# A nanobody against a MerR-type domain

The target is a bacterial protein with a MerR-type helix-turn-helix domain, a fold commonly used to bind DNA. Its site is a patch of helices and an adjoining loop, mixing hydrophobic and charged side chains.

Target sequence: MSQEILYTVPQLSKELAITERTIRFYESKNLIKPKRVGSTRIFNYKDRARLLIILRAKKLGFSLKEIKTYLDLYEVEPSQKIQSKNALKAISHRLFQLEDQKKEINIIIKELKSLKKDIVKTLEHS

Starting nanobody: EVQLQASGGGLVQPGGSLRLSCAASGIIVSNYLMSWYRQAPGKQREVVATINFLGRTAYQDSVEGRFTISRDMAKNTVYLQMNSLKPEDTAVYFCNAIGPFILLKEYWGQGTQVTVSS

Backbone model:
């Protein structure tokens, strides 16, 4: 029996600090599906929640494809527990990717330090 | 337990400045979408400034250019610098935090009164 809060594009743009074009872009990618009243897009609390999920996942480096896959599961899975398990799976995969990238970066840093040392030594003897 | 402690309100003359602070505990402010809202007597609560997960900011049209939202990660605090204050800025100002990722819990601080009057 709660009053449903409805949002327009300008309101969400200001509340979430994203451009109106970004909101329209996510709609065009079927990441959000607002209702229309005439020419006006009307967003409910679920649409706002989807936008918040998108923003956070983008921050963490998920692709739009990965985000859409998660949102599609979120839409059809009402259980908070299963939604959390799906999120945990996605987060774990992303963490594994980042740890792997970290190892690769460390190897490159070691190689560059070695090269730097050699060049400095050459300059000292020239 | 999450707490958002808003402070820095007061009485100021038109054209003056105030800096509001929202000290957070129980969350890390950079992991949350942080906003300042305000509510004038008899009016609905409205967003004033937001800083999102990507660090992008947005402002209500009537305050853009005069107000600045920022974060201090070391102090885990969000600020609202309010310059060129006008009588229509008079309201109770509230700090708001939304996150984390899937749980999207929303937290509100208690308000701090800002009064712009000669």
């Amino acid at each position: 029996m709660s009053q449903e809060i409805l949002y327009t594009v300008p309101q969400l743009s200001k509340e979430l600090a994203i451009t109106e074009r970004t909101i329209r872009f996510y709609e065009s990618k079927n990441l959000i599906k607002p209702k229309r009243v005439g020419s006006t897009r009307i967003f409910n609390y679920k649409d706002r929640a989807r936008l918040l999920i998108i923003l956070r996942a983008k921050k963490l480096g998920f692709s739009l494809k990965e985000i859409k896959t998660y949102l599609d599961l979120y839409e059809v899975e009402p259980s908070q527990k299963i939604q959390s398990k799906n999120a945990l799976k996605a987060i774990s995969h992303r963490l594994f990717q980042l740890e792997d990238q970290k190892k690769e970066i460390n190897i490159i840093i070691k190689e560059l330090k070695s090269l730097k040392k050699d060049i400095v030594k050459t300059l000292e003897h020239s | 337990e999450v707490q958002l402690q808003a402070s820095g309100g007061g009485l100021v003359q038109p054209g003056g400045s105030l800096r509001l602070s929202c000290a957070a505990s129980g969350i890390i402010v950079s992991n949350y979408l942080m906003s300042w809202y305000r509510q004038a007597p008899g009016k609905q609560r409205e967003v004033v400034a937001t800083i999102n997960f990507l660090g992008r900011t947005a402002y209500q049209d009537s305050v853009e250019g005069r107000f600045t939202i920022s974060r201090d990660m070391a102090k885990n605090t969000v600020y609202l610098q309010m310059n060129s204050l006008k009588p229509e800025d008079t309201a109770v100002y509230f700090c708001n935090a939304i996150g984390p990722f899937i749980l999207l819990k929303e937290y509100w601080g208690q308000g701090t009164q800002v009064t712009v009057s000669s």

Every structure and binding outcome here comes from computation, and none was measured. Residues are numbered sequentially along each chain, with no antibody scheme. Each round edited the template, meaning the best binder so far.

## CDR2 against the target's loop and helix

Round 1 changed N to L at position 52, where the asparagine had hydrogen-bonded to the backbone of target L16 and A17. The binder's predicted grip loosened sharply, and no reliable pose emerged. Leucine's side chain cannot hydrogen-bond, so it probably left that backbone without a partner.

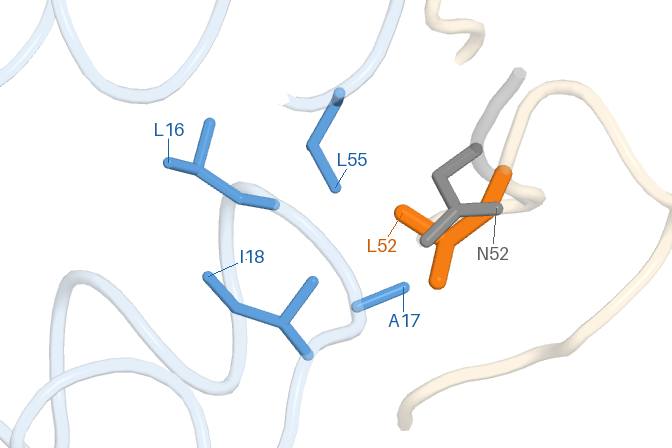
N to L at position 52, overlaid on the template's pose, with the old side chain gray, the new one orange and target L16, A17, I18 and L55 blue. Here and below, any dashes link polar atoms that lie close in one sampled model; only those that persist from model to model count as bonds in the text.

Round 2 changed F to L at position 53, which had rested against target L52, L55 and R56, its backbone bonded to K59. The modelled complex was about as tight as before. Leucine retained L55 and R56, suggesting that an aromatic ring was dispensable.

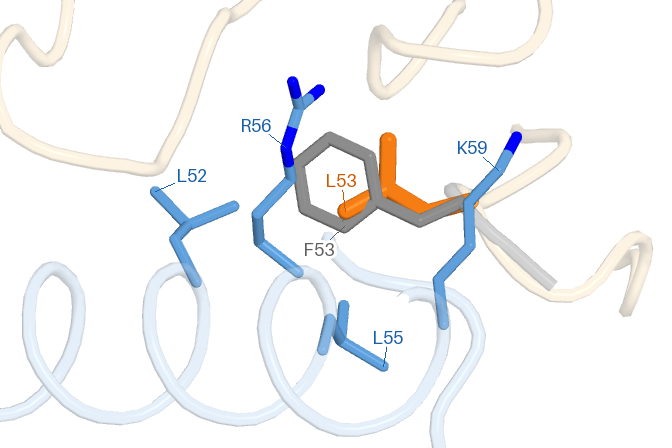
F to L at position 53, with target L52, L55, R56 and K59.

Round 3 changed L to D at position 54, which had leaned on target K59. The variant was predicted to lose affinity, and its placement was uncertain. Although aspartate can pair with lysine, nonpolar contact with the lysine's carbon chain may have mattered more.

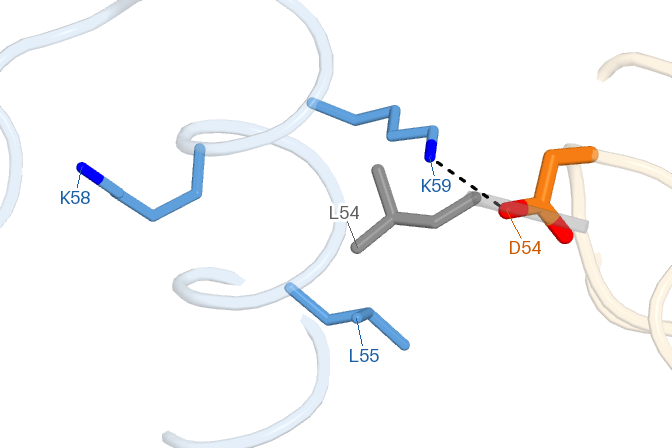
L to D at position 54, with target L55, K58 and K59.

## CDR3 and CDR1 on the helical face

Round 4 changed L to R at position 103, which had only grazed target Q80. The edit was predicted to benefit binding and entered the template. Arginine found no lasting partner, but the backbone of binder P100 gained a hydrogen bond to target R56. The benefit may have come indirectly, through the loop's shape.

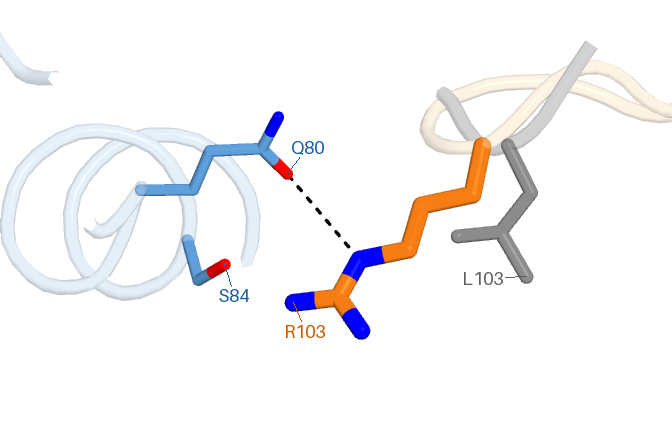
L to R at position 103, with target Q80 and S84.

Round 5 combined L to Y at position 33 with F to D at position 101. The leucine had touched target L16, and the phenylalanine R56, A57, L60 and I91. Computed affinity fell steeply, with no dependable pose. Tyrosine may have crowded its spot, or aspartate may have buried a charge, but the effects could not be separated.

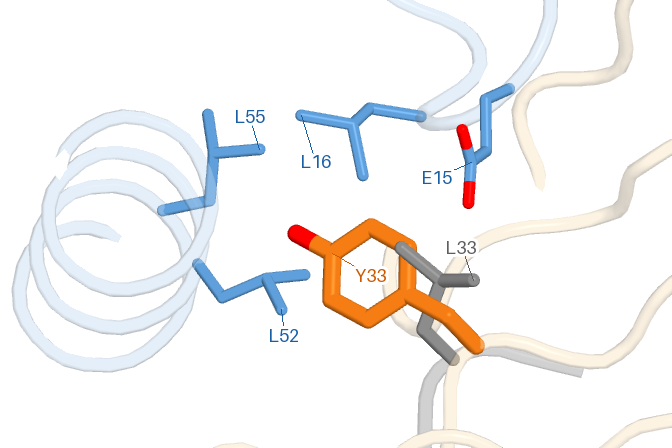
L to Y at position 33, with target E15, L16, L52 and L55.

Round 6 changed I to V at position 102, which had contacted target Y70 and A87. Predicted binding basically stayed put. The shorter valine hardly reached either residue, so those contacts probably contributed little.

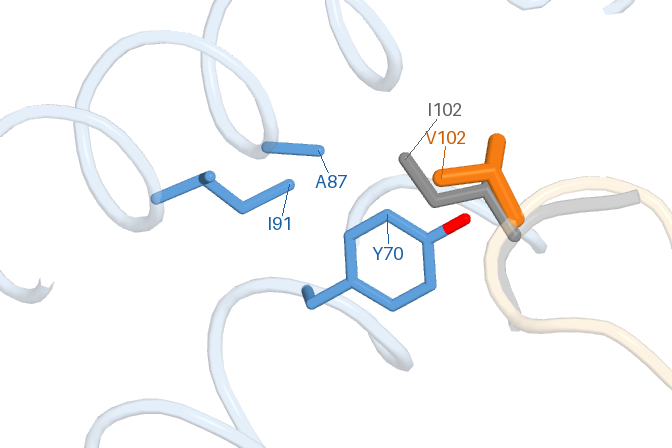
I to V at position 102, with target Y70, A87 and I91.

Round 7 changed L to V at position 104, which had sat against target L52. The modelled grip held roughly steady. Valine touched A49, L52 and I53, and this nonpolar patch seemed to accept either side chain.

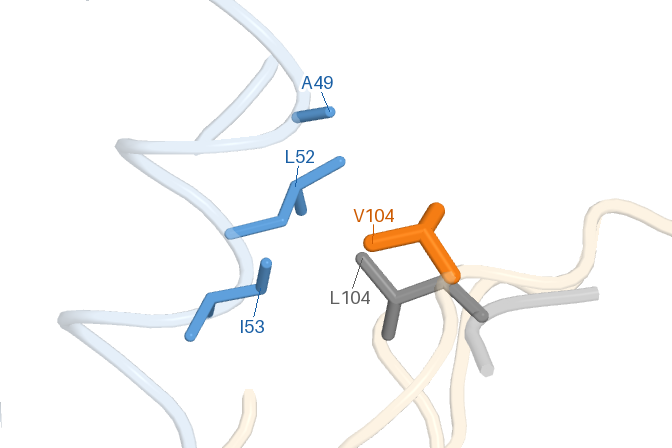
L to V at position 104, with target A49, L52 and I53.

Round 8 paired F to L at position 101 with I to V at position 102. The old residues had covered target R56, A57, L60 and I91, and Y70 and A87, respectively. The predicted complex was about as strong as the template's. Leucine kept R56 and L60, while valine had no stable contact. A smaller hydrophobic residue apparently sufficed at 101.

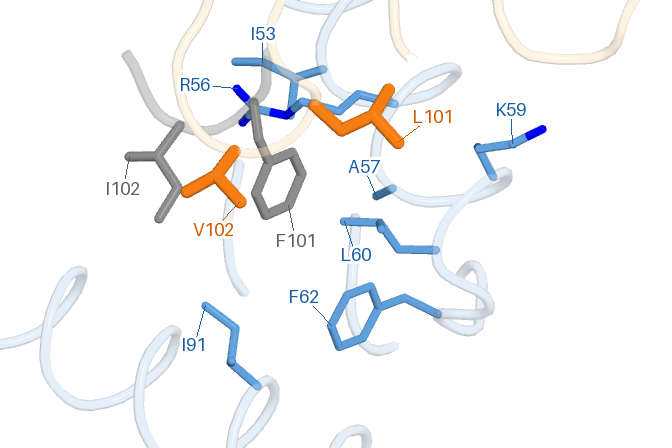
F to L at position 101 and I to V at position 102, with target I53, R56, A57, K59, L60, F62 and I91.

## The CDR2 strand and the CDR3 turn

Round 9 changed T to L at position 50, where threonine had hydrogen-bonded to the backbone of target K14 and E15 and nestled against E15, L16 and A17. The variant was expected to lose much of its affinity and could not be placed reliably. Leucine was probably too bulky, besides lacking the hydroxyl.

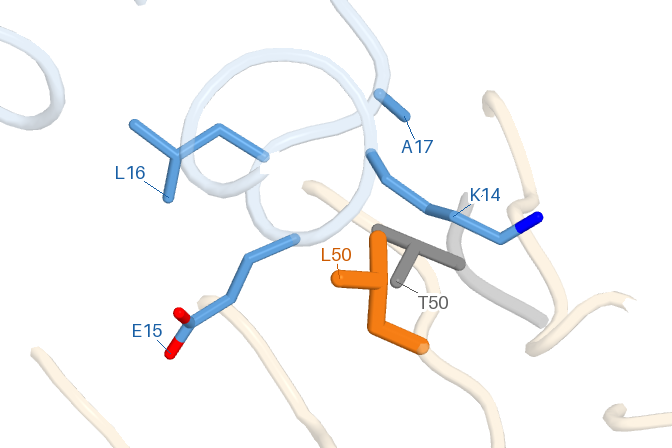
T to L at position 50, with target K14, E15, L16 and A17.

Round 10 changed P to A at position 100, whose backbone had bonded to target R56. The edit was predicted to help binding and joined R103 in the template. Alanine lay against target L52 and I53. Removing proline's rigid ring may have let the loop settle better.

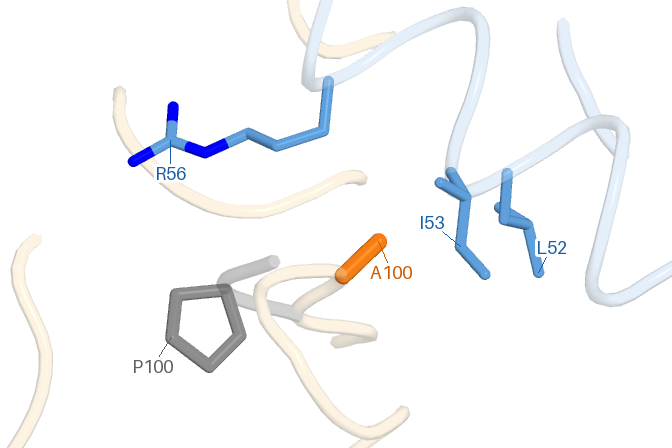
P to A at position 100, with target L52, I53 and R56.

Round 11 changed F to Y at position 53, which had contacted target L52, L55, R56 and K59. This proved roughly neutral for computed affinity. Tyrosine touched the same residues without the backbone bond to K59, and its hydroxyl seemed to add nothing.

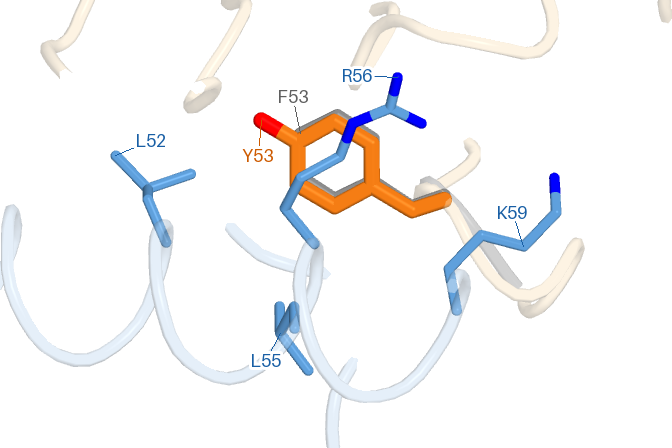
F to Y at position 53, with target L52, L55, R56 and K59.

Round 12 changed A to D at position 100, which had met target L52 and I53. Predicted binding hardly moved. Aspartate made no persistent contact, suggesting that the gain in round 10 owed more to losing proline than to alanine's packing.

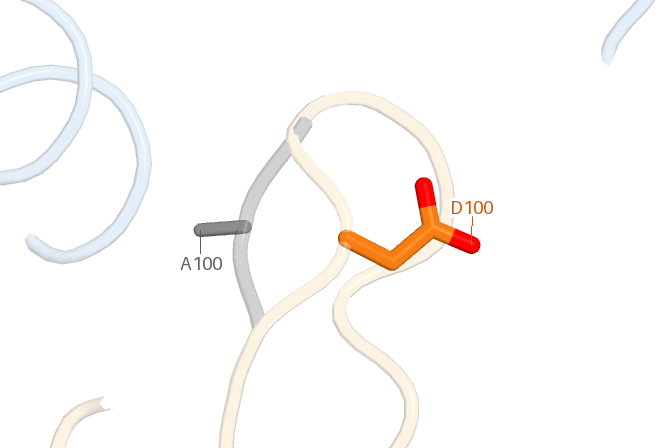
A to D at position 100, with the old binder overlaid on the new pose and no target residue near enough to draw.

Round 13 changed T to E at position 50, again replacing the threonine bonded to the backbone of target K14 and E15. The predicted grip weakened greatly, leaving no trustworthy pose. Like leucine, glutamate was probably too large, and target E15 may also have repelled it.

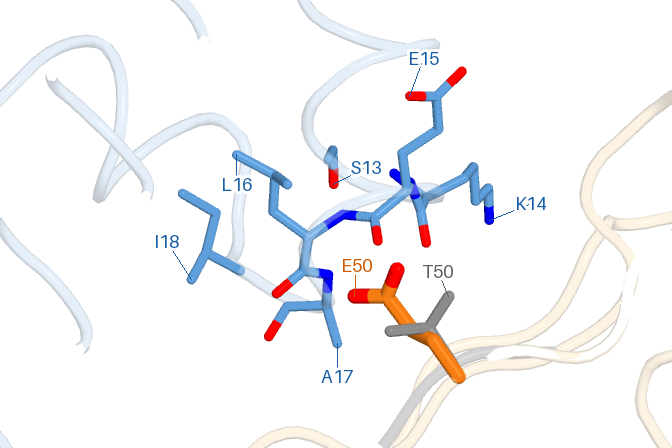
T to E at position 50, overlaid on the template's pose, with target residues S13 through I18.

## Around target R56 and K59

Round 14 combined F to M at position 53 with I to V at position 102. The phenylalanine had contacted target L52, L55, R56 and K59, while the isoleucine by then only brushed Y70 and A87. The modelled complex became much tighter, and both edits entered the template.

Methionine kept L55, R56 and K59. Valine met target Q83 and S84, its backbone bonding to Y74, and binder Y32 and the backbone of N31 gained hydrogen bonds to target R56. Flexible methionine may have let the loops reseat. Valine alone had been neutral on an earlier template, but methionine was never tested alone, so the credit belonged to the pair.

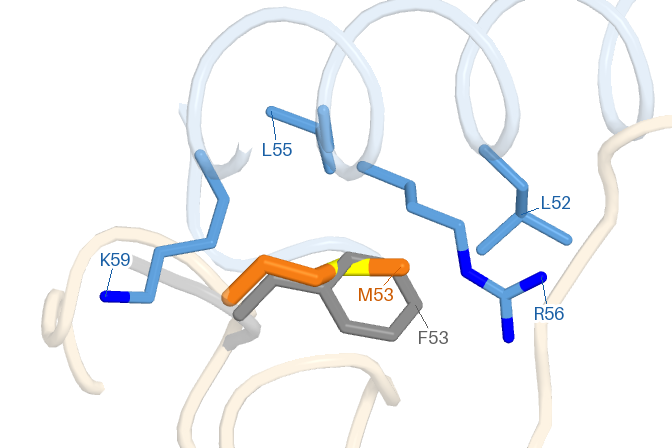
F to M at position 53, with target L52, L55, R56 and K59.

Round 15 changed S to L at position 30, which had lain just within reach of target K59. The variant was predicted to lose considerable affinity. Its backbone bonded to K59, but binder Y32 lost target R56 and binder V102 lost target Q83. The larger side chain may have displaced CDR1.

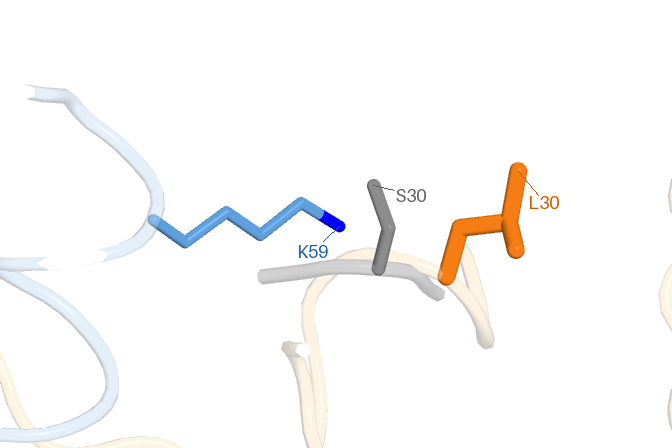
S to L at position 30, with target K59.

Round 16 paired M to W at position 53 with A to Q at position 58. Methionine had touched target L55, R56 and K59, and alanine K14 and A17. Together the edits were predicted to be highly detrimental. Both residues kept those partners and tryptophan added L52, yet binder Y32 again lost target R56. Added bulk at either position may have shifted the binder.

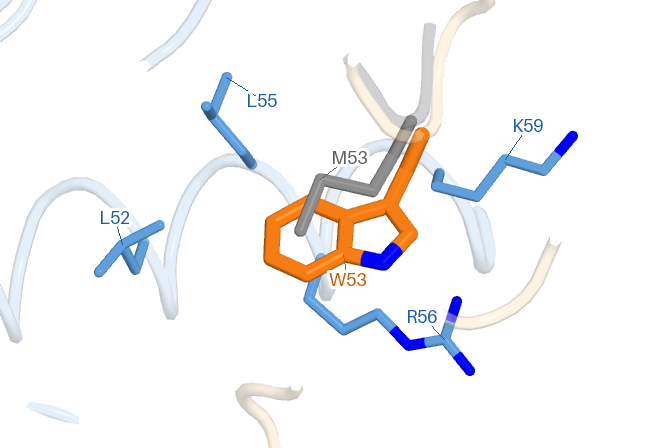
M to W at position 53, with target L52, L55, R56 and K59.

## What the interface asks of a binder

The best design came from round 14 and carried M53, A100, V102 and R103. It had a confidently modelled interface and was predicted to bind far better than the start.

Its sequence: EVQLQASGGGLVQPGGSLRLSCAASGIIVSNYLMSWYRQAPGKQREVVATINMLGRTAYQDSVEGRFTISRDMAKNTVYLQMNSLKPEDTAVYFCNAIGAFVRLKEYWGQGTQVTVSS

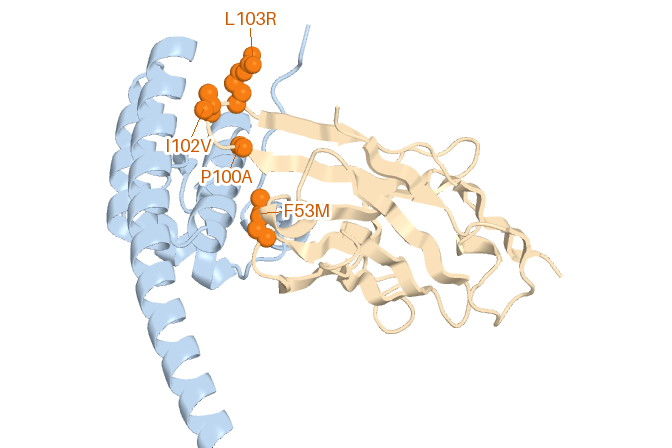
The whole final complex, with the target pale blue, the binder pale orange and side chains differing from the start as orange spheres.

Against target K14 to A17, the predictions favored keeping binder N52 for backbone hydrogen bonding and a small T50, although the threonine's own hydrogen bonds were absent from the best design. Binder D61 also formed a salt bridge with target K14.

Along target L55 to K59, they favored hydrophobic residues at binder positions 53 and 54, with Y32 engaging target R56. M53 did best, in company with V102. In CDR3, they favored arginine over leucine at 103 and alanine or aspartate over proline at 100, while tolerating smaller hydrophobic residues at 101 and 104.

They disfavored larger residues at binder positions 30 and 50, leucine at 52, aspartate at 54, and the pairs Y33 with D101 and W53 with Q58.